An arginine extends from a helix of this target, an HMA domain-containing protein from a Pseudomonadota bacterium, with nonpolar side chains and polar loop residues nearby. The binder is a nanobody, and each chain is numbered sequentially. All structures here are computer models, and every binding outcome is a prediction drawn from them, not a measurement.

Target: MRAVVIAISGMNNAAVARSVRSALELIRGVQDVEVRPQSAEAHVRFDPELVDDWQLCRAVQAVGCRGELRT

Starting binder: QVQLQESGGGLVQPGGSLRLSCAASGLISSLNFMSWYRQAPGKERELVATTNAAETDIQYADSVKGRFTISRDNAKNTVSLQMNSLKPEDTAVYYCNLFNFALGQWTAYWGQGTQVTVSS

The predicted pose of the binder on its target:
Amino acid sequence: MRAVVIAISGMNNAAVARSVRSALELIRGVQDVEVRPQSAEAHVRFDPELVDDWQLCRAVQAVGCRGELRT
Amino acid sequence: QVQLQESGGGLVQPGGSLRLSCAASGLISSLNFMSWYRQAPGKERELVATTNAAETDIQYADSVKGRFTISRDNAKNTVSLQMNSLKPEDTAVYYCNLFNFALGQWTAYWGQGTQVTVSS
Repeated sequence: MRAVVIAISGMNNAAVARSVRSALELIRGVQDVEVRPQSAEAHVRFDPELVDDWQLCRAVQAVGCRGELRT
Repeated sequence: QVQLQESGGGLVQPGGSLRLSCAASGLISSLNFMSWYRQAPGKERELVATTNAAETDIQYADSVKGRFTISRDNAKNTVSLQMNSLKPEDTAVYYCNLFNFALGQWTAYWGQGTQVTVSS
């Protein structure tokens, strides 16, 4: 298991935050998602054999946001 | 449920060019990303280039910017990587990747890889 923090641009309301959470939770290999709207972050635990950290950012992009990996 | 087939690898001299191709088959939605990764011996796999289906968000690793171009043919679900001005440090196994949203889930699929060797 790996954990990353994704800084998310464009997460301006609760509906978008729910969409980001859902997109990340719908990734095969993602175990836990915590979206923190106040800091514009998502904290994600995932199986690196099933999904890459760049692909987490792709799911965020698919809902109209931009994600950047911090750690 | 998805299979990827890479082609186009080989041996080339420094400064040369290669074009990699990858065809995807199976259940593929309009919501997907296709990418090229590479892995040199003893190193971690790294992203080389990625694009969304519409080719409106294309990203490259810094080490290949200006030399490599990713493109895709959505009618054939094919992604290509044009590799120009090749250097010995580009030597690696190159992997095609599809990140696809189907049946309510994002799933990553990987090809078996194609060897690119840049050597004089």

That arginine is R58. The binder meets it with CDR1, CDR2 and CDR3, while its framework faces target D52 and W54. Each step is compared with the best design so far, and every substitution is in the binder.

## Step 1: F99Q, F101S

Q: Are F99Q and F101S, both in CDR3, a predicted improvement?

A: No, a large step backward. F99 packs against target I27, V51, Q55 and R58, and F101 against L26. The variant has no reliable placement, plausibly because polar side chains cannot replace that ring packing.

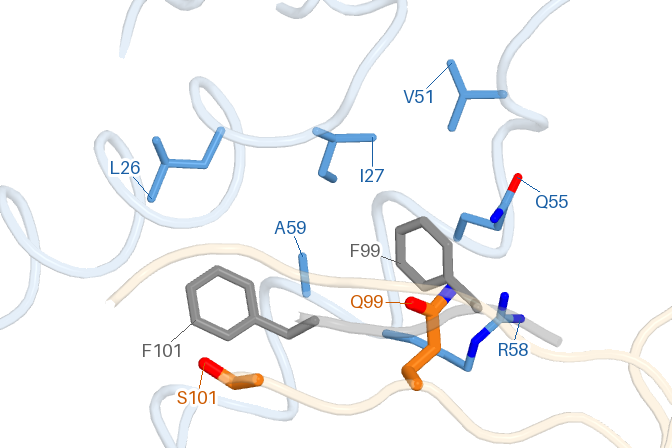
F99Q and F101S near target L26, I27 and R58, with old side chains gray, new ones orange and target residues blue. Only one of the repeated predictions is pictured each time, with dashes for its possible hydrogen bonds; a bond that most other predictions lack is treated as absent in the text.

## Step 2: F33Y, A108S

Q: How do F33Y in CDR1 and A108S in CDR3 affect the computed favourability of binding?

A: It rises greatly, and both carry forward. Y33 keeps the packing on target R58, though not on Q61. Where A108 only grazes L50 and Q55, the serine hydroxyl hydrogen-bonds to Q55. That bond may help, but neither substitution is tested alone.

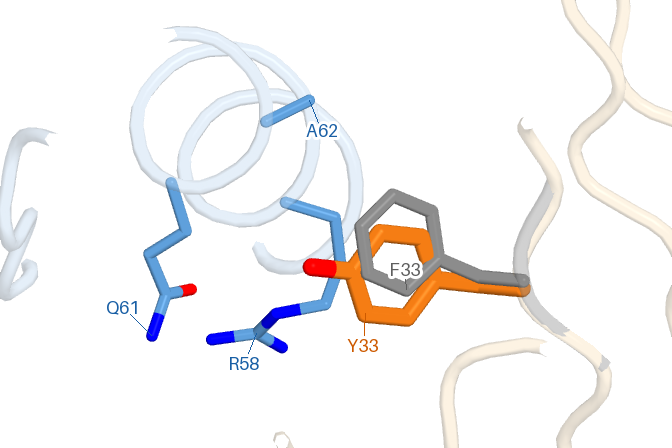
F33Y beside target R58, Q61 and A62.

## Step 3: F99H, S108F

Q: With F99H and S108F in CDR3, would predicted binding get stronger?

A: No, it would weaken sharply, with no dependable pose. Histidine puts a more polar ring against target I27, and phenylalanine cannot make serine's hydrogen bond to Q55. Either could matter.

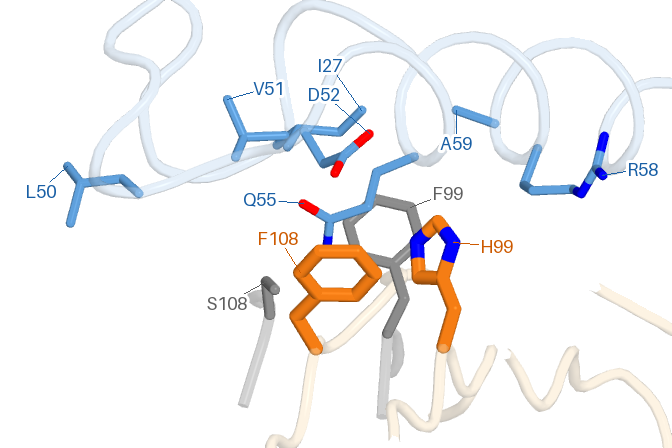
F99H and S108F near target I27, V51, Q55 and R58.

## Step 4: F101K, G104R

Q: Up, down or flat: modelled binding after F101K and G104R in CDR3?

A: Down. K101 loses the ring's packing on target L26, and R104, like glycine, only brushes that leucine. Binder D57 gains a salt bridge to R58, while binder T50 stops packing there. The lost packing may outweigh the new bridge.

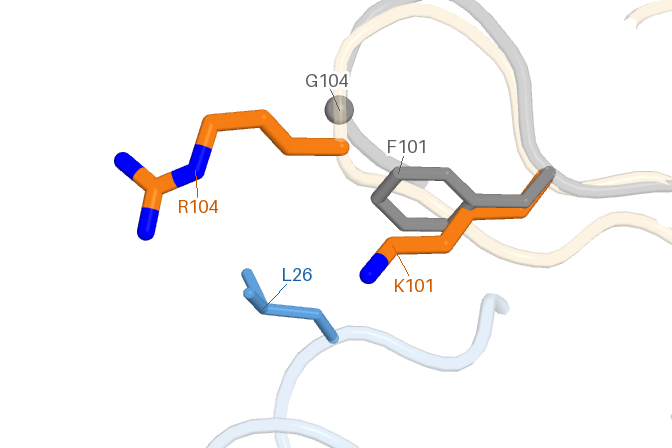
F101K and G104R beside target L26.

## Step 5: Q105R, T107G

Q: Are Q105R and T107G in CDR3 a good or bad idea for predicted binding?

A: Bad; it drops steeply, and the complex becomes uncertain. Q105 rests on target R28, which T107 grazes. Arginine may repel R28, and glycine may loosen the loop.

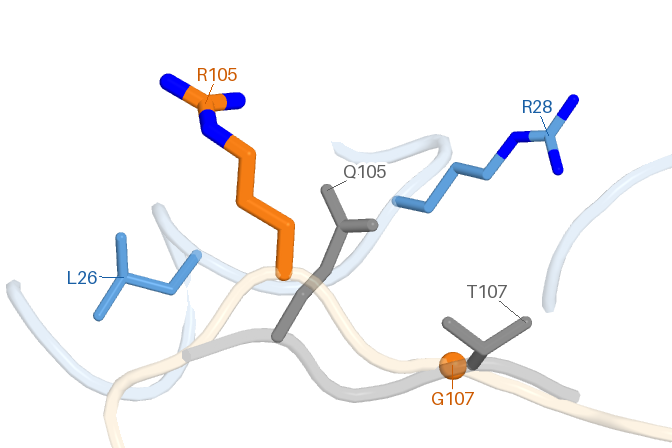
Q105R and T107G near target L26 and R28.

## Step 6: N97D, F99Y

Q: What are N97D and F99Y in CDR3 expected to do to binding?

A: Diminish it greatly, leaving no trustworthy pose. N97 hydrogen-bonds to target Q55, and aspartate swaps its donor group for a charge. Tyrosine adds a hydroxyl that may not suit the surroundings of I27 and V51.

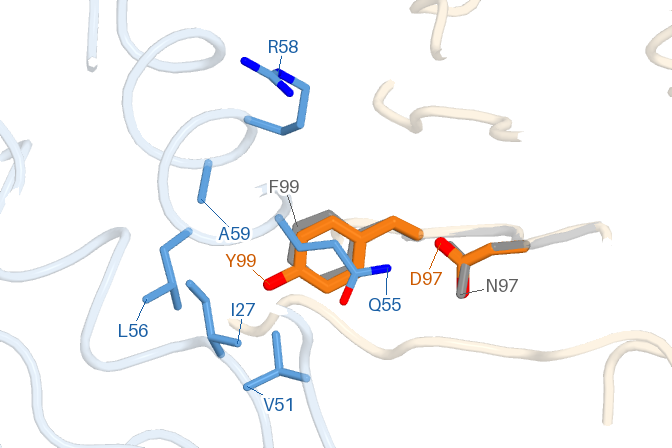
N97D and F99Y, overlaid on the earlier pose, near target I27, V51 and Q55.

## Step 7: G104E, Q105I

Q: Do G104E and Q105I in CDR3 improve on the best design so far?

A: Yes, they are a predicted improvement, and both are kept. E104 still only skims target L26. I105 retains glutamine's contact with R28 and also reaches I27. The added nonpolar packing is a plausible cause, though the pair is not separated.

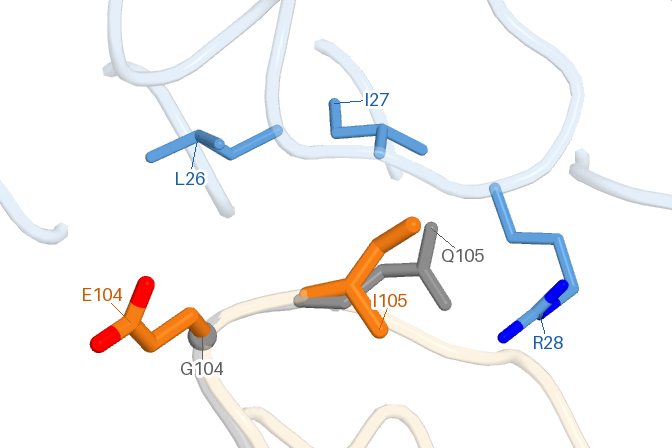
G104E and Q105I beside target L26, I27 and R28.

## Step 8: L31Y, Y33D

Q: How does the computed favourability of binding respond to L31Y and Y33D in CDR1?

A: It falls a long way, with no settled pose. L31 by now only grazes target A62, while Y33 lies against R58. Aspartate could pair with arginine, but it gives up the ring's broad surface; the bulkier Y31 may also interfere.

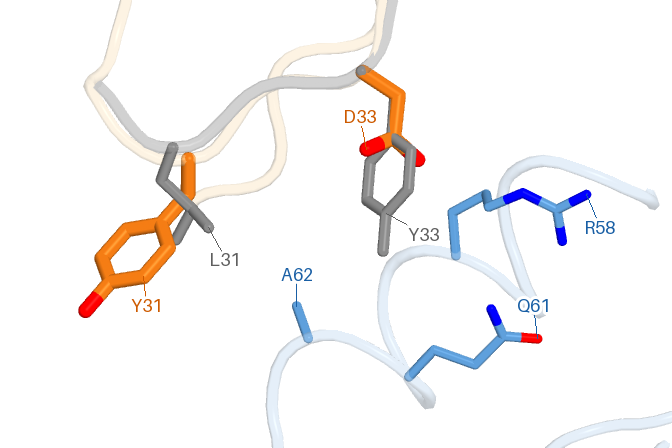
L31Y and Y33D, overlaid on the earlier pose, near target R58, Q61 and A62.

## Step 9: F99L, W106Y

Q: If CDR3 carried F99L and W106Y, would modelled binding strengthen?

A: No, it would weaken greatly. L99 retains target Q55 but loses I27, V51 and R58. Y106 preserves tryptophan's backbone hydrogen bonds to L26 and R28 and its packing on I27 and A59, but trades A62 for L26. Smaller side chains seem to underfill this surface.

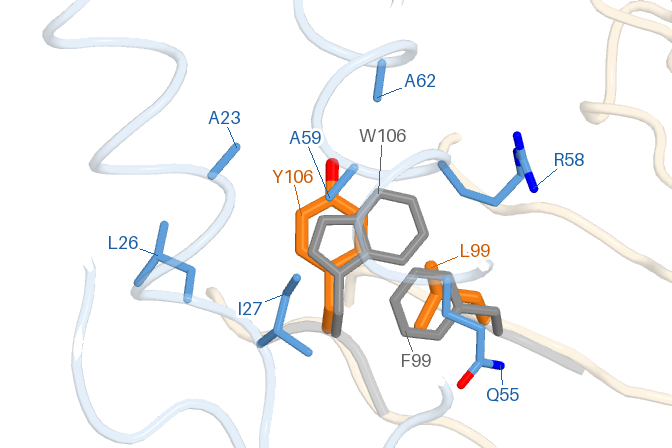
F99L and W106Y against target L26, I27, Q55, A59 and A62.

## Step 10: F101L, W106Q

Q: Is predicted binding up, down or flat with F101L and W106Q in CDR3?

A: Far down. L101 shifts from target L26 to A59. Q106 keeps the backbone bonds and I27 but loses A59 and A62. Binder F99 also slips off V51 and R58, although Y33 gains a hydrogen bond to Q61. Backbone pairing apparently cannot make up for lost packing.

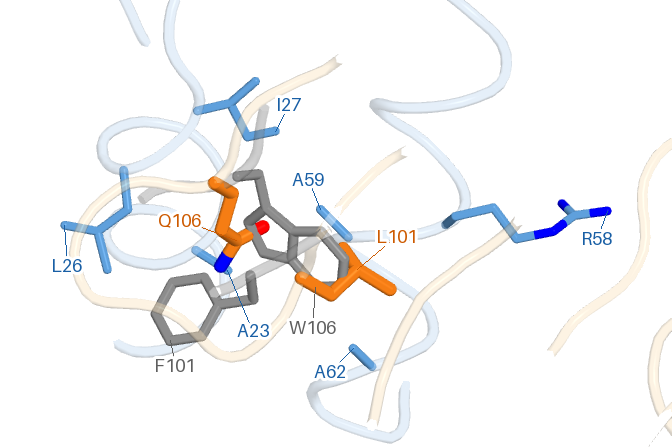
F101L and W106Q near target L26, I27, A59 and A62.

## Step 11: Y33L, D57V

Q: Y33L in CDR1 with D57V in CDR2: good or bad for computed binding?

A: Bad, by a wide margin, and the pose is unresolved. Leucine removes the ring lying on target R58, and valine removes a charge near Q61. Since D57 scarcely contacts Q61, the contacts point more toward the ring, without proving it.

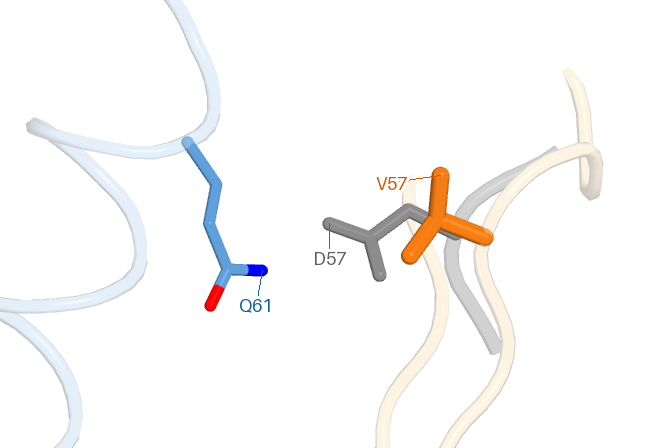
D57V, overlaid on the earlier pose, beside target Q61.

## Step 12: F101Y, S108K

Q: What is the predicted effect of F101Y and S108K in CDR3?

A: Much weaker binding, with no reliable placement. Tyrosine adds polarity to the ring touching target L26. Lysine replaces the short hydrogen-bonding partner of Q55 with a long, charged chain that may not fit.

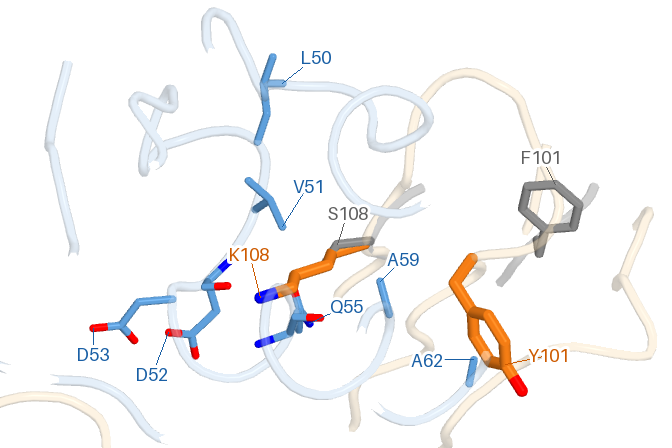
F101Y and S108K, overlaid on the earlier pose, near target L50, D52, Q55 and A59.

## Step 13: W106D, T107Y

Q: Are W106D and T107Y in CDR3 an improvement in the model?

A: No, a major setback, with no credible pose. Aspartate brings charge where tryptophan covers nonpolar target I27, A59 and A62, which is probably costly. Tyrosine also replaces T107, which now hydrogen-bonds to R28.

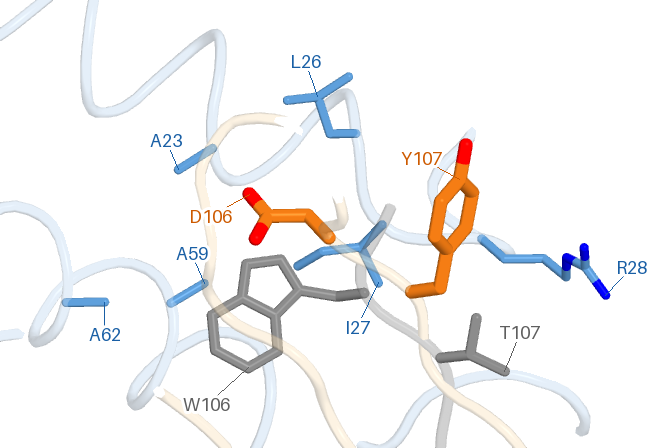
W106D and T107Y near target I27, R28, A59 and A62.

## Step 14: L31Y, D57S

Q: How do L31Y in CDR1 and D57S in CDR2 affect the predicted favourability of binding?

A: It drops heavily, and the pose is uncertain. L31 and D57 make only glancing contact with target A62 and Q61, respectively, so the contacts do not explain this loss.

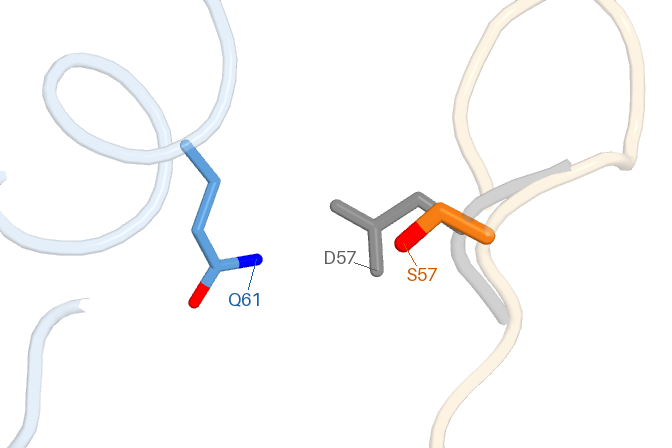
D57S, overlaid on the earlier pose, beside target Q61.

## Step 15: D57T, S108F

Q: Would D57T in CDR2 and S108F in CDR3 strengthen computed binding?

A: No, it would weaken markedly, with no dependable pose. Threonine removes the charge near target Q61, and phenylalanine again removes the hydroxyl that bonds to Q55. As in step 3, crowding at binder position 108 is possible.

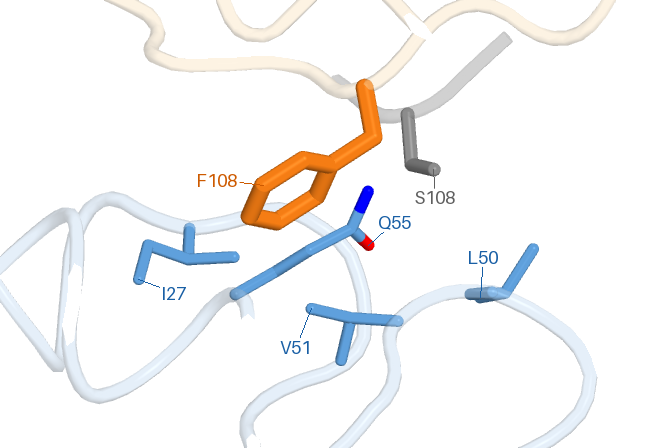
S108F near target I27, L50, V51 and Q55.

## Step 16: T50N, N100Q

Q: Up, down or flat: expected binding after T50N in CDR2 and N100Q in CDR3?

A: Up, and both carry forward. N50 only brushes target R58, as threonine does, and neither residue at binder position 100 holds a steady contact. Elsewhere, Y33 gains a hydrogen bond to the R58 backbone, and framework R45 a salt bridge to target D52. The benefit therefore looks indirect.

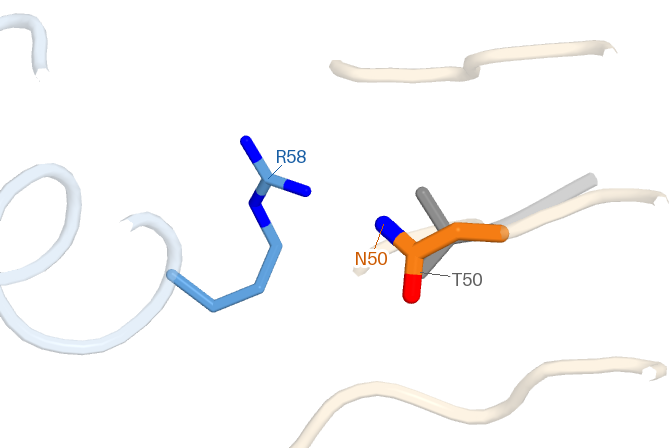
T50N beside target R58.

## Step 17: N50I, S108H

Q: For modelled binding, are N50I in CDR2 and S108H in CDR3 a good idea?

A: No, it falls sharply, and no pose is convincing. Isoleucine puts a nonpolar branch near target R58. Histidine can hydrogen-bond, but may be too large to take serine's place beside Q55.

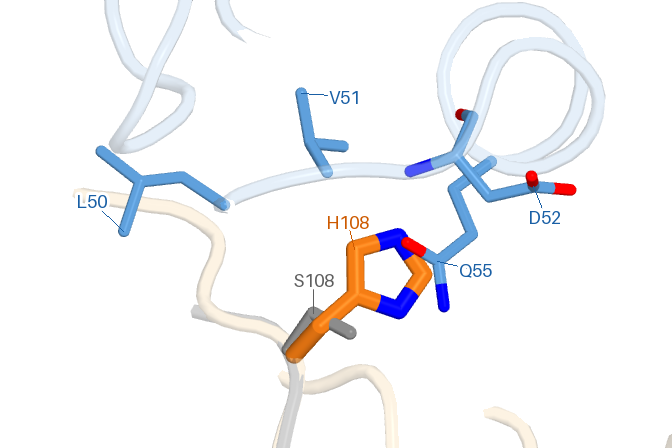
S108H, overlaid on the earlier pose, near target L50, V51, D52 and Q55.

## Step 18: Y33W, I105E

Q: What are Y33W in CDR1 and I105E in CDR3 predicted to do?

A: Greatly diminish binding. W33 still packs on target R58 but loses tyrosine's bond to its backbone. E105 forms a salt bridge with R28 yet leaves I27, and binder T107 loses its bond to R28. The new charge pair seems not to repay these losses.

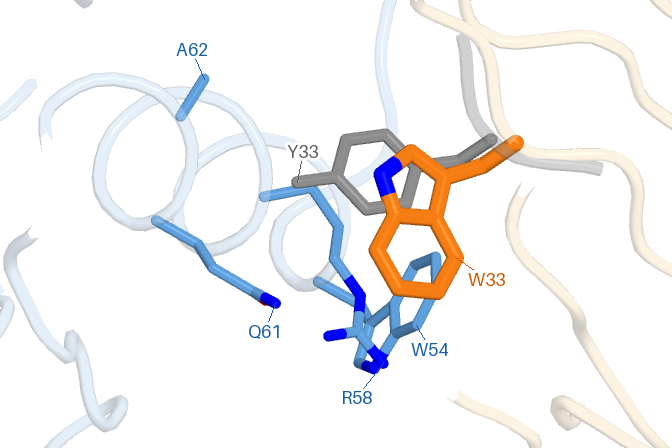
Y33W near target W54, R58, Q61 and A62.

## Step 19: Q59E, F99W

Q: Do Q59E in CDR2 and F99W in CDR3 beat the best design so far?

A: No, they are a large predicted step backward. E59 turns a glancing contact with target R58 into a salt bridge, and W99 adds A59 to phenylalanine's contacts. However, binder Y33 loses its bond to the R58 backbone, D57 its bond to Q61, and F101 its packing on L26. The larger ring or the new bridge may displace its neighbours.

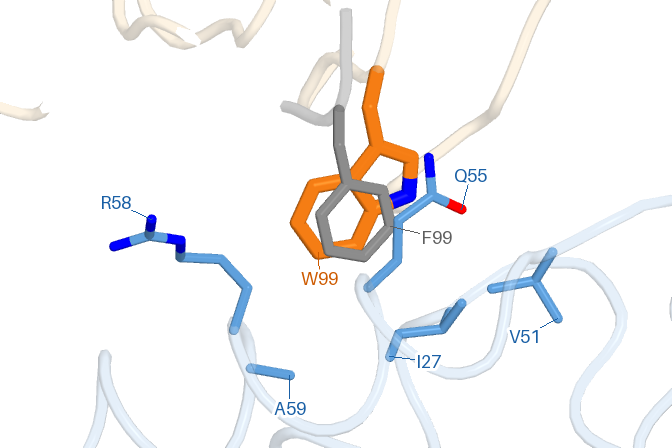
F99W against target I27, Q55, R58 and A59.

## What this target wants

The best design overall comes from step 16 and carries F33Y, T50N, N100Q, G104E, Q105I and A108S. It is predicted to bind far better than the start, with a confidently modelled interface.

Final binder: QVQLQESGGGLVQPGGSLRLSCAASGLISSLNYMSWYRQAPGKERELVANTNAAETDIQYADSVKGRFTISRDNAKNTVSLQMNSLKPEDTAVYYCNLFQFALEIWTSYWGQGTQVTVSS

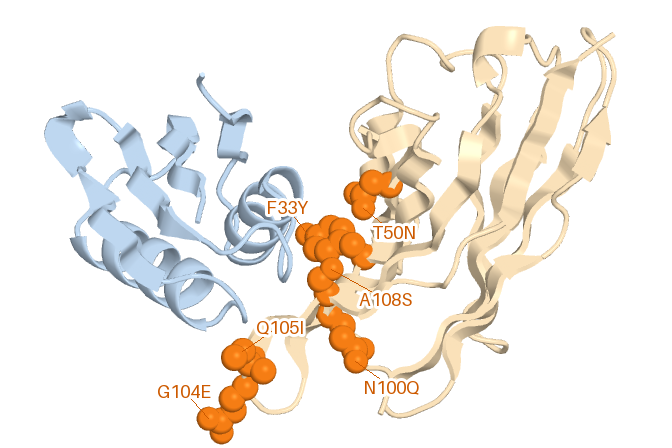
The final complex, with target pale blue, binder pale orange and side chains that differ from the start as orange spheres.

The predictions favor an aromatic CDR3 core: F99 against target I27, Q55 and R58, F101 on L26, and W106 across L26, I27, A59 and A62, with its backbone bonded to L26 and R28. Nonpolar I105 extends this packing over I27 and R28.

Around that core, they favor Y33 lying on R58 and bonding to its backbone, and short polar side chains: N97 and S108 for Q55, T107 for R28, and D57 for Q61. In the framework, Y37 and R45 engage target D52, and L47 rests on W54.

Because the substitutions come in pairs, individual preferences remain inferences. Still, the predictions argue against replacing the core rings, even with similar ones, against bulk at binder position 108, and against gaining a salt bridge at the expense of existing packing and hydrogen bonds.